Mutational analysis of a nanobody against a fasciclin domain-containing protein

Target, a fasciclin domain-containing protein from an unclassified Polynucleobacter: MQLQNKVLKMSSSTYEHFEGCVLCGLIDTAISSGIFKIWTKLIKKSEWFQLLDNGGFFTLFIPTDAAFSRVPPEYLQALESNPEELNDFIDHFIVPEFASTKVHNSHYSSIAGDDLLIESNLSGPSVNRVSIKIENIIATNGMIHAVDSIDIFNTKKN

Starting nanobody: QVQLVESGGGLVQPGGSLRLSCVDSRSISDYAFLNWYRQAPGKERELVAALARNGNPAYADSVKGRFTISRDNAKNTVYLQMRDLKPEDTAVYYCNLREPYVSGYGPWGQGTQVTVSS

Predicted starting complex, target first:
Amino acid sequence: MQLQNKVLKMSSSTYEHFEGCVLCGLIDTAISSGIFKIWTKLIKKSEWFQLLDNGGFFTLFIPTDAAFSRVPPEYLQALESNPEELNDFIDHFIVPEFASTKVHNSHYSSIAGDDLLIESNLSGPSVNRVSIKIENIIATNGMIHAVDSIDIFNTKKN
Amino acid sequence: QVQLVESGGGLVQPGGSLRLSCVDSRSISDYAFLNWYRQAPGKERELVAALARNGNPAYADSVKGRFTISRDNAKNTVYLQMRDLKPEDTAVYYCNLREPYVSGYGPWGQGTQVTVSS
């Protein structure tokens, strides 16, 4: 069955290609990787830090440190100093369900209400045209996708 | 005009239970995420439980295993079932909603007081 094969492949593939904690929750998995230092700093200040490991299954689209290097430093400073802006920002990267790249052309909603379209093509998997650099990282309570940009959500804001 | 009305608070002894309700005149399913916050005297308001549209919940460490968030779409009501209450749970409890494509959350209600005292 495709679902069974997907789970087995994800576990094996994720373990072989990902350096970090094996069989850890979402937060510890992200911290242990060493490539999400900026996001980790932000999430620790957010409302979600206390909740992510205490609920159901979540999928996180986490920008890498390389992705954040292309963001103006003053924007990051503003996020770190303004709790409302930080929490609003973090909400865009959390999906409250299983969201695998193995399910082609699928739509998911972030907790901020974004429509996140996951596609796979010859140039690799993407979410709203942002490259997914490391896909389907398994944690005990969810899944992580490492993304190449913070701009994975729609810019149509009031 | 969205108006959220919290109810169900009260005075209870340690180890007791209460069920809070949050009612919205609009359909709750129109929102991306529903939340319960609490604010103890002299403290900042904190998120304690959240419920996604698809029914997936999340909880703060301090309430995990004791609090359960749920919804009843027929009644346009979100519930917070609180069990094994402790004095540190004493606070005003608020529900709040995350609207799609809008920065921040909707307006705060009056809240409902929960007091846990021996």

In the starting complex, CDR2 lay along target N54–F58 and P96, and the framework met target E47, Q50, L51 and N54. CDR1 rested against target W48 and I111, while CDR3 reached the acidic target residues D88 and D91 and the target loop at A112–G113.

All structures and binding effects described here were computed, not measured. Numbering is sequential along each chain, without an antibody scheme, and residues belong to the nanobody unless marked as the target's. Each candidate was compared with its parent, the best design at that point.

1. N56M and R98Y were combined. In CDR2, N56 had hydrogen-bonded to the backbone of target G56, F57 and P96; in CDR3, R98 had formed salt bridges with target D88 and D91. Predicted affinity decreased sharply. The candidate could not be placed reliably on the target, plausibly because methionine lacks the amide and tyrosine the positive charge behind those contacts.

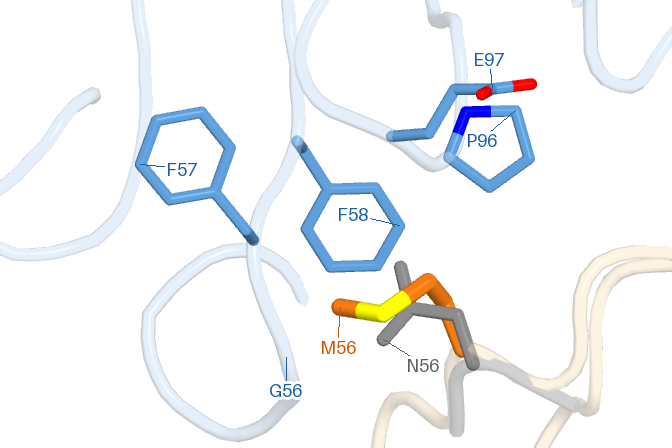
N56M laid onto the parent's pose, with the old side chain gray, the new one orange, and target G56, F57, F58 and P96 blue. The close-ups each come from a single predicted structure, whose polar contacts are dashed; only those that persist from model to model count as bonds in the text.

2. R98Y was next joined by N54T and P57I in CDR2. N54 had hydrogen-bonded to the backbone of target P96, and P57 had paired backbones with target G56. This candidate ranked far worse. Its binding geometry was uncertain, and the loss of R98's charge was again a possible cause, though inseparable from the other mutations.

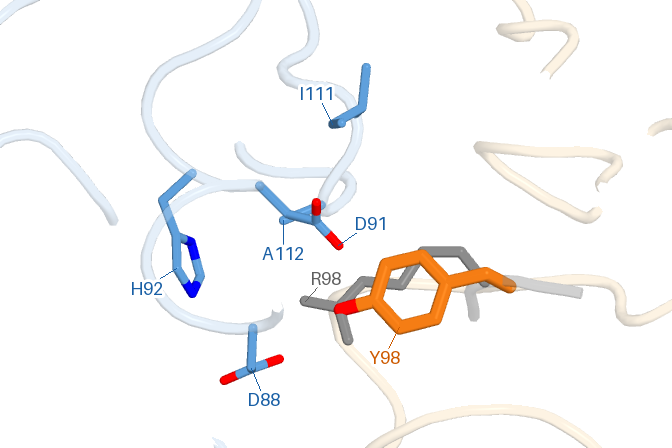
R98Y laid onto the parent's pose near target D88, D91 and A112.

3. P57L and Y59H changed CDR2 residues that paired backbones with target G56 and N54, respectively, while Y101D replaced a CDR3 tyrosine bonded to the backbone of target G113. The set was predicted to diminish binding greatly, and no dependable complex emerged. Losing proline's rigidity, or placing an acid near target D114 and D115, may have contributed.

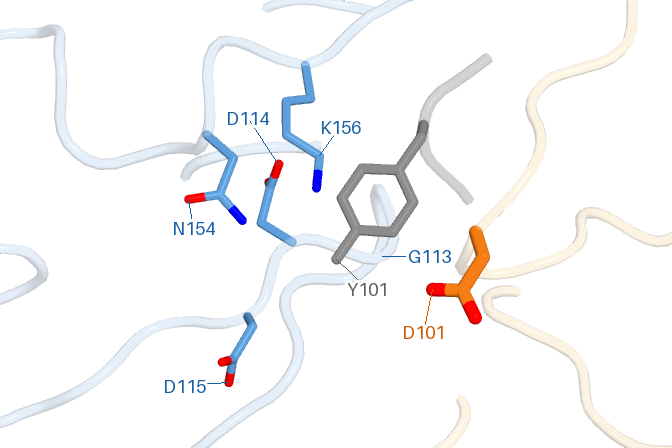
Y101D laid onto the parent's pose near target G113, D114 and D115.

4. P100L replaced a CDR3 proline that only grazed target A112 and G113. The result was inferior by the score. Leucine did settle against target G113, so the contacts did not explain the decline; proline may have helped shape the loop.

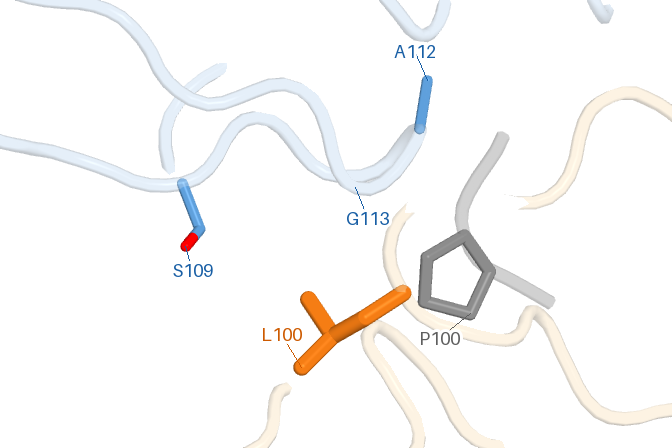
P100L beside target S109, A112 and G113.

5. R98L was paired with G104K in CDR3. R98 had bridged to target D88 and D91, and the G104 backbone had hydrogen-bonded to target D88. The pair was expected to reduce affinity severely, and the complex was too uncertain to interpret. A lysine elsewhere in the loop apparently could not stand in for the arginine, although losing glycine's flexibility could also have mattered.

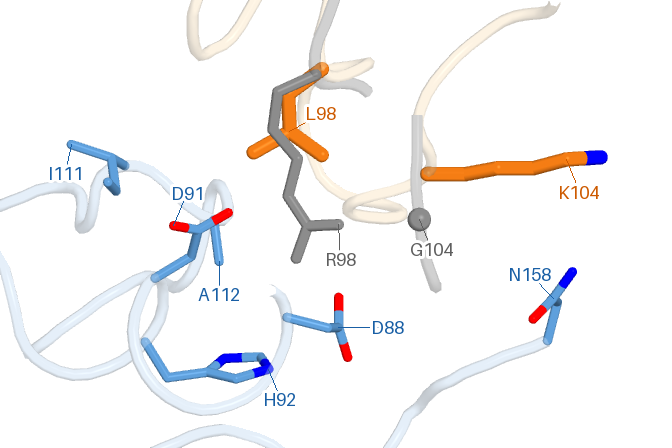
R98L and G104K laid onto the parent's pose near target D88, D91 and A112.

6. N56L and Y59K altered the CDR2 residues bonded to the target G56, F57 and P96 backbone and to target N54, respectively. The candidate ranked far worse, leaving the starting design as the parent. No trustworthy placement was found. Leucine resembles asparagine in size but cannot make its side-chain hydrogen bonds, which may account for part of the loss.

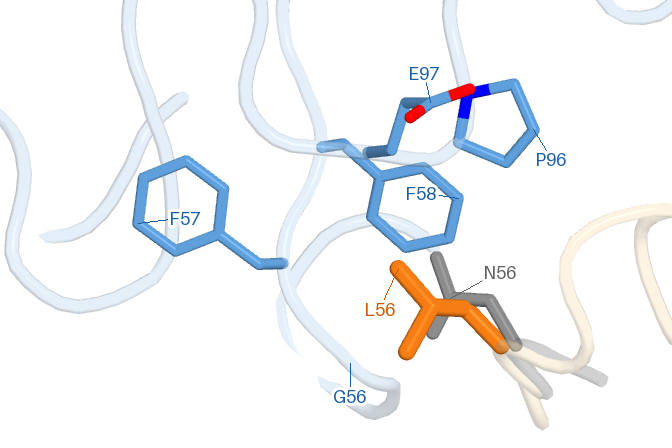
N56L laid onto the parent's pose near target G56, F57 and P96.

7. N56Q lengthened the amide facing that same stretch of target backbone, and S103K replaced a CDR3 serine in marginal contact with target D88. Predicted affinity increased, and this candidate became the parent. K103 formed a salt bridge with target E85. Q56 kept its hydrogen bond only to target F57, while P57 and Y101 lost theirs to target G56 and G113. The new charge pair probably outweighed these losses, although neither mutation was tested alone.

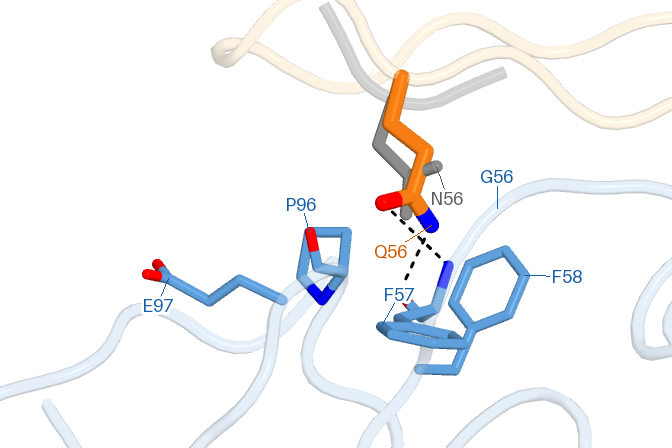
N56Q beside target G56, F57, F58 and P96.

8. F33W enlarged the CDR1 ring lying against target W48 and I111, and R98I replaced the arginine paired with target D88 and D91. By the score, the candidate was far inferior. It lacked a reliable bound arrangement, like every candidate that replaced R98. This pattern suggested a need for the arginine, though tryptophan's bulk could have added to the penalty.

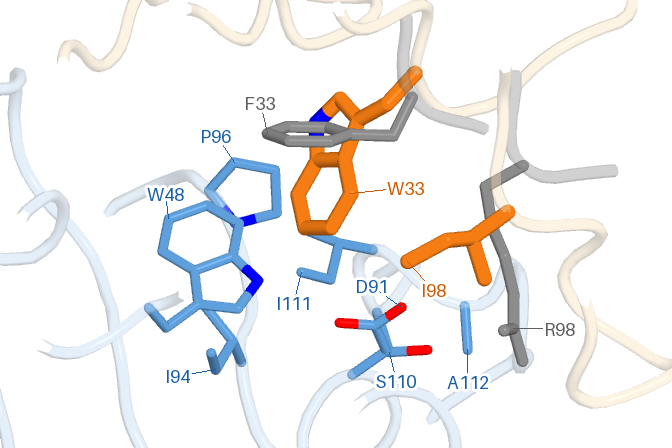
R98I and F33W laid onto the parent's pose near target W48, D91 and I111.

9. N54H and K103A changed the residues that hydrogen-bonded to the target P96 backbone and bridged to target E85, respectively. A large decrease in predicted affinity followed, and the new contacts could not be assigned with confidence. Alanine cannot form the salt bridge, and histidine may have fitted poorly beside target P96.

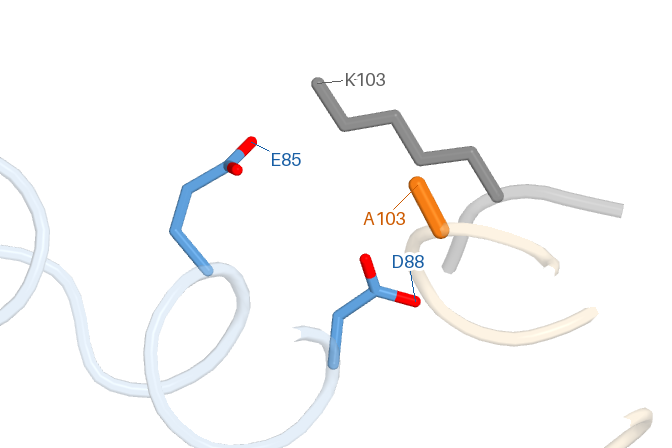
K103A laid onto the parent's pose near target E85 and D88.

10. F33K alone replaced the phenylalanine resting on target W48 and I111. It was predicted to boost binding greatly and was carried forward. K33 kept both contacts and added salt bridges with target E47 and D91, while R98 gained further contact with target D88. Lysine probably suited this spot because its hydrocarbon stem could cover the nonpolar residues while its charged tip reached the neighboring acids.

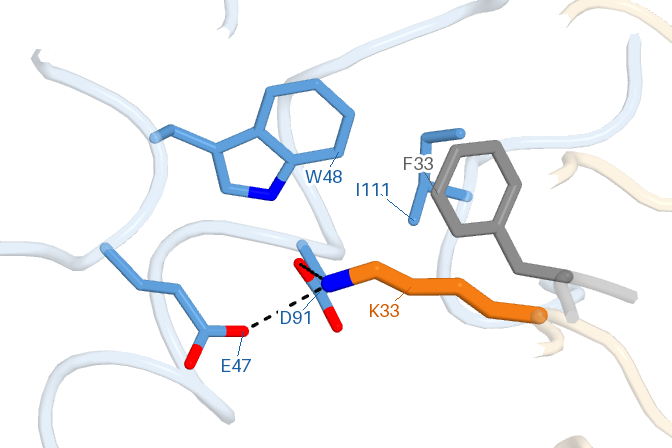
F33K among target E47, W48, D91 and I111.

11. I28L and A32S in CDR1 accompanied the reversion Q56N. I28 had made no lasting target contact, A32 had touched target A112, and Q56 had bonded to the target F57 backbone. The candidate ranked better and became the parent. N56 recovered its hydrogen bonds to the backbone of target G56 and P96, S32 bonded to that of target I111, and L28 stayed out of steady contact. Elsewhere, the Y105 backbone bonded to target E84, and R98 lost its bridge to target D91. The added hydrogen bonds were a likely source of the gain, but no single mutation could be credited.

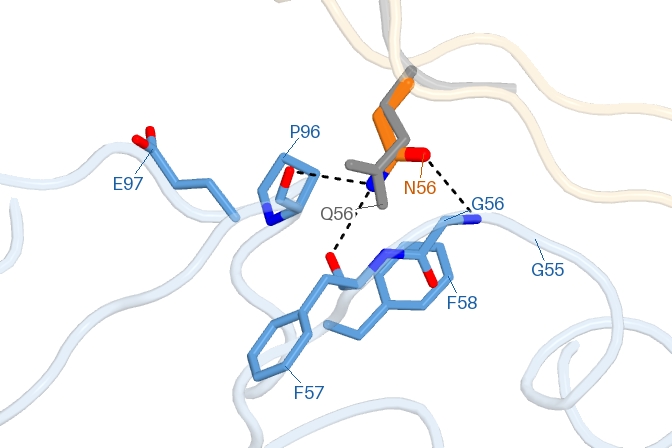
Q56N beside target G56, F57, F58 and P96.

12. S32W put a large ring in place of the serine bonded to the target I111 backbone. Predicted affinity was essentially unchanged, and the parent was kept. W32 and Y101 now lay against target G113, perhaps offsetting the loss of the serine's bond and of that between Y105 and target E84.

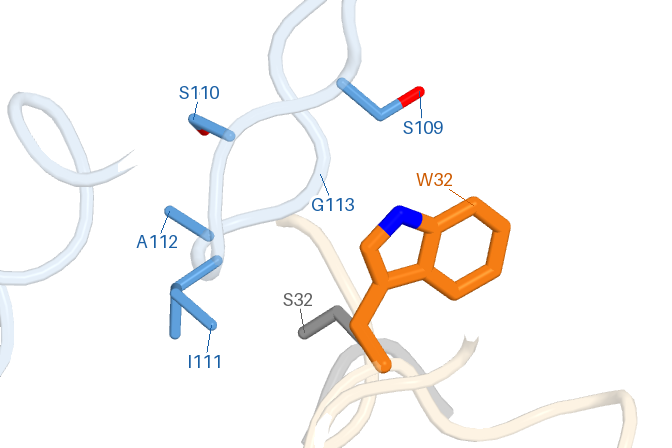
S32W beside target I111, A112 and G113.

13. Y59F and Y101P replaced a tyrosine bonded through its backbone to target N54 and another that contacted target G113 and D114. The candidate ranked about level with the parent and was not adopted. F59 preserved the backbone bonds, which need no hydroxyl, whereas P101 had no persistent target contact. K33 lost its salt bridges, but R98 regained its bridge to target D91, possibly in compensation.

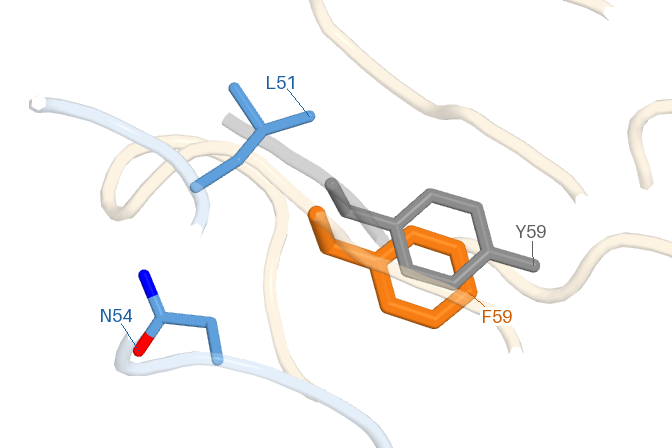
Y59F beside target L51 and N54.

14. N56G removed the side chain that bonded to the backbone of target G56, F57 and P96 and lay against target F58. The mutation was expected to reduce affinity and was not retained. Glycine only brushed target G56, and nearby N54 lost its hold on target P96. New CDR3 contacts apparently did not compensate, suggesting that N56 both anchored and organized CDR2.

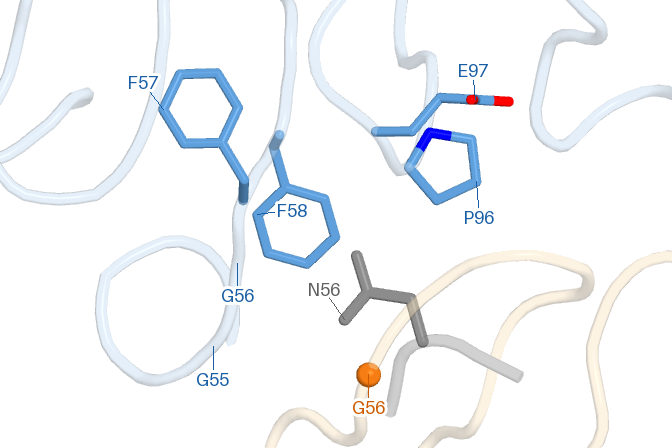
N56G beside target G56, F57, F58 and P96.

15. S32H and Y101K replaced residues hydrogen-bonded to the backbone of target I111 and G113, respectively. The candidate was comparable by the score, so the parent stood. H32 leaned on target G113, and K101 paired backbones with target A112 without forming a salt bridge. Both positions seemed able to trade one contact with this loop for another.

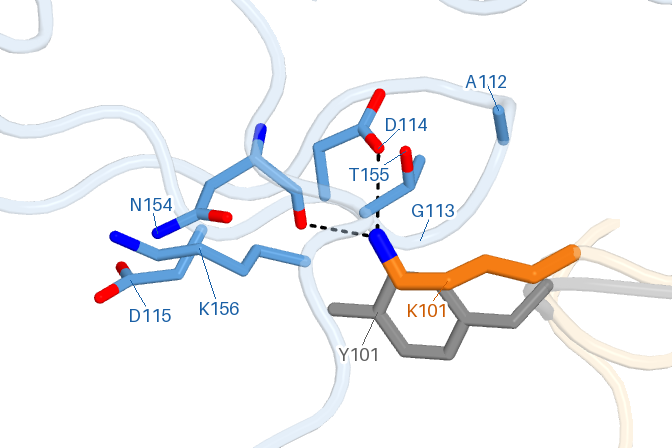
Y101K beside target A112, G113, D114 and D115.

The best design was candidate 11, which carried I28L, A32S, F33K and S103K, had a confidently predicted interface, and ranked far better than the start. Its sequence was: QVQLVESGGGLVQPGGSLRLSCVDSRSLSDYSKLNWYRQAPGKERELVAALARNGNPAYADSVKGRFTISRDNAKNTVYLQMRDLKPEDTAVYYCNLREPYVKGYGPWGQGTQVTVSS

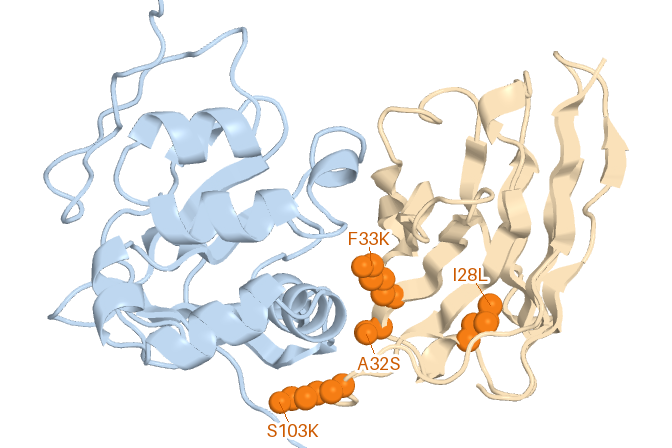
The final complex, with the target pale blue, the nanobody pale orange, and side chains that differ from the start as orange spheres.

Overall, the predictions favored positive charge facing the target's acidic helices. The clearest case was lysine at position 33, reaching target E47 and D91 while covering target W48 and I111. They also appeared to favor R98 opposite target D88, and K103, although both positions were changed only in combinations and the bridge from K103 to target E85 was not among the final contacts. In CDR2, they favored asparagine at position 56, whose short amide matched exposed target backbone, supported by N54 and the backbone bonds of positions 57 and 59. Positions 32 and 101 accepted varied side chains, and position 59 accepted phenylalanine. The predictions argued against glycine at 56, leucine at 100, and combinations that made 56 hydrophobic, removed the charge at 98, or replaced N54 or P57.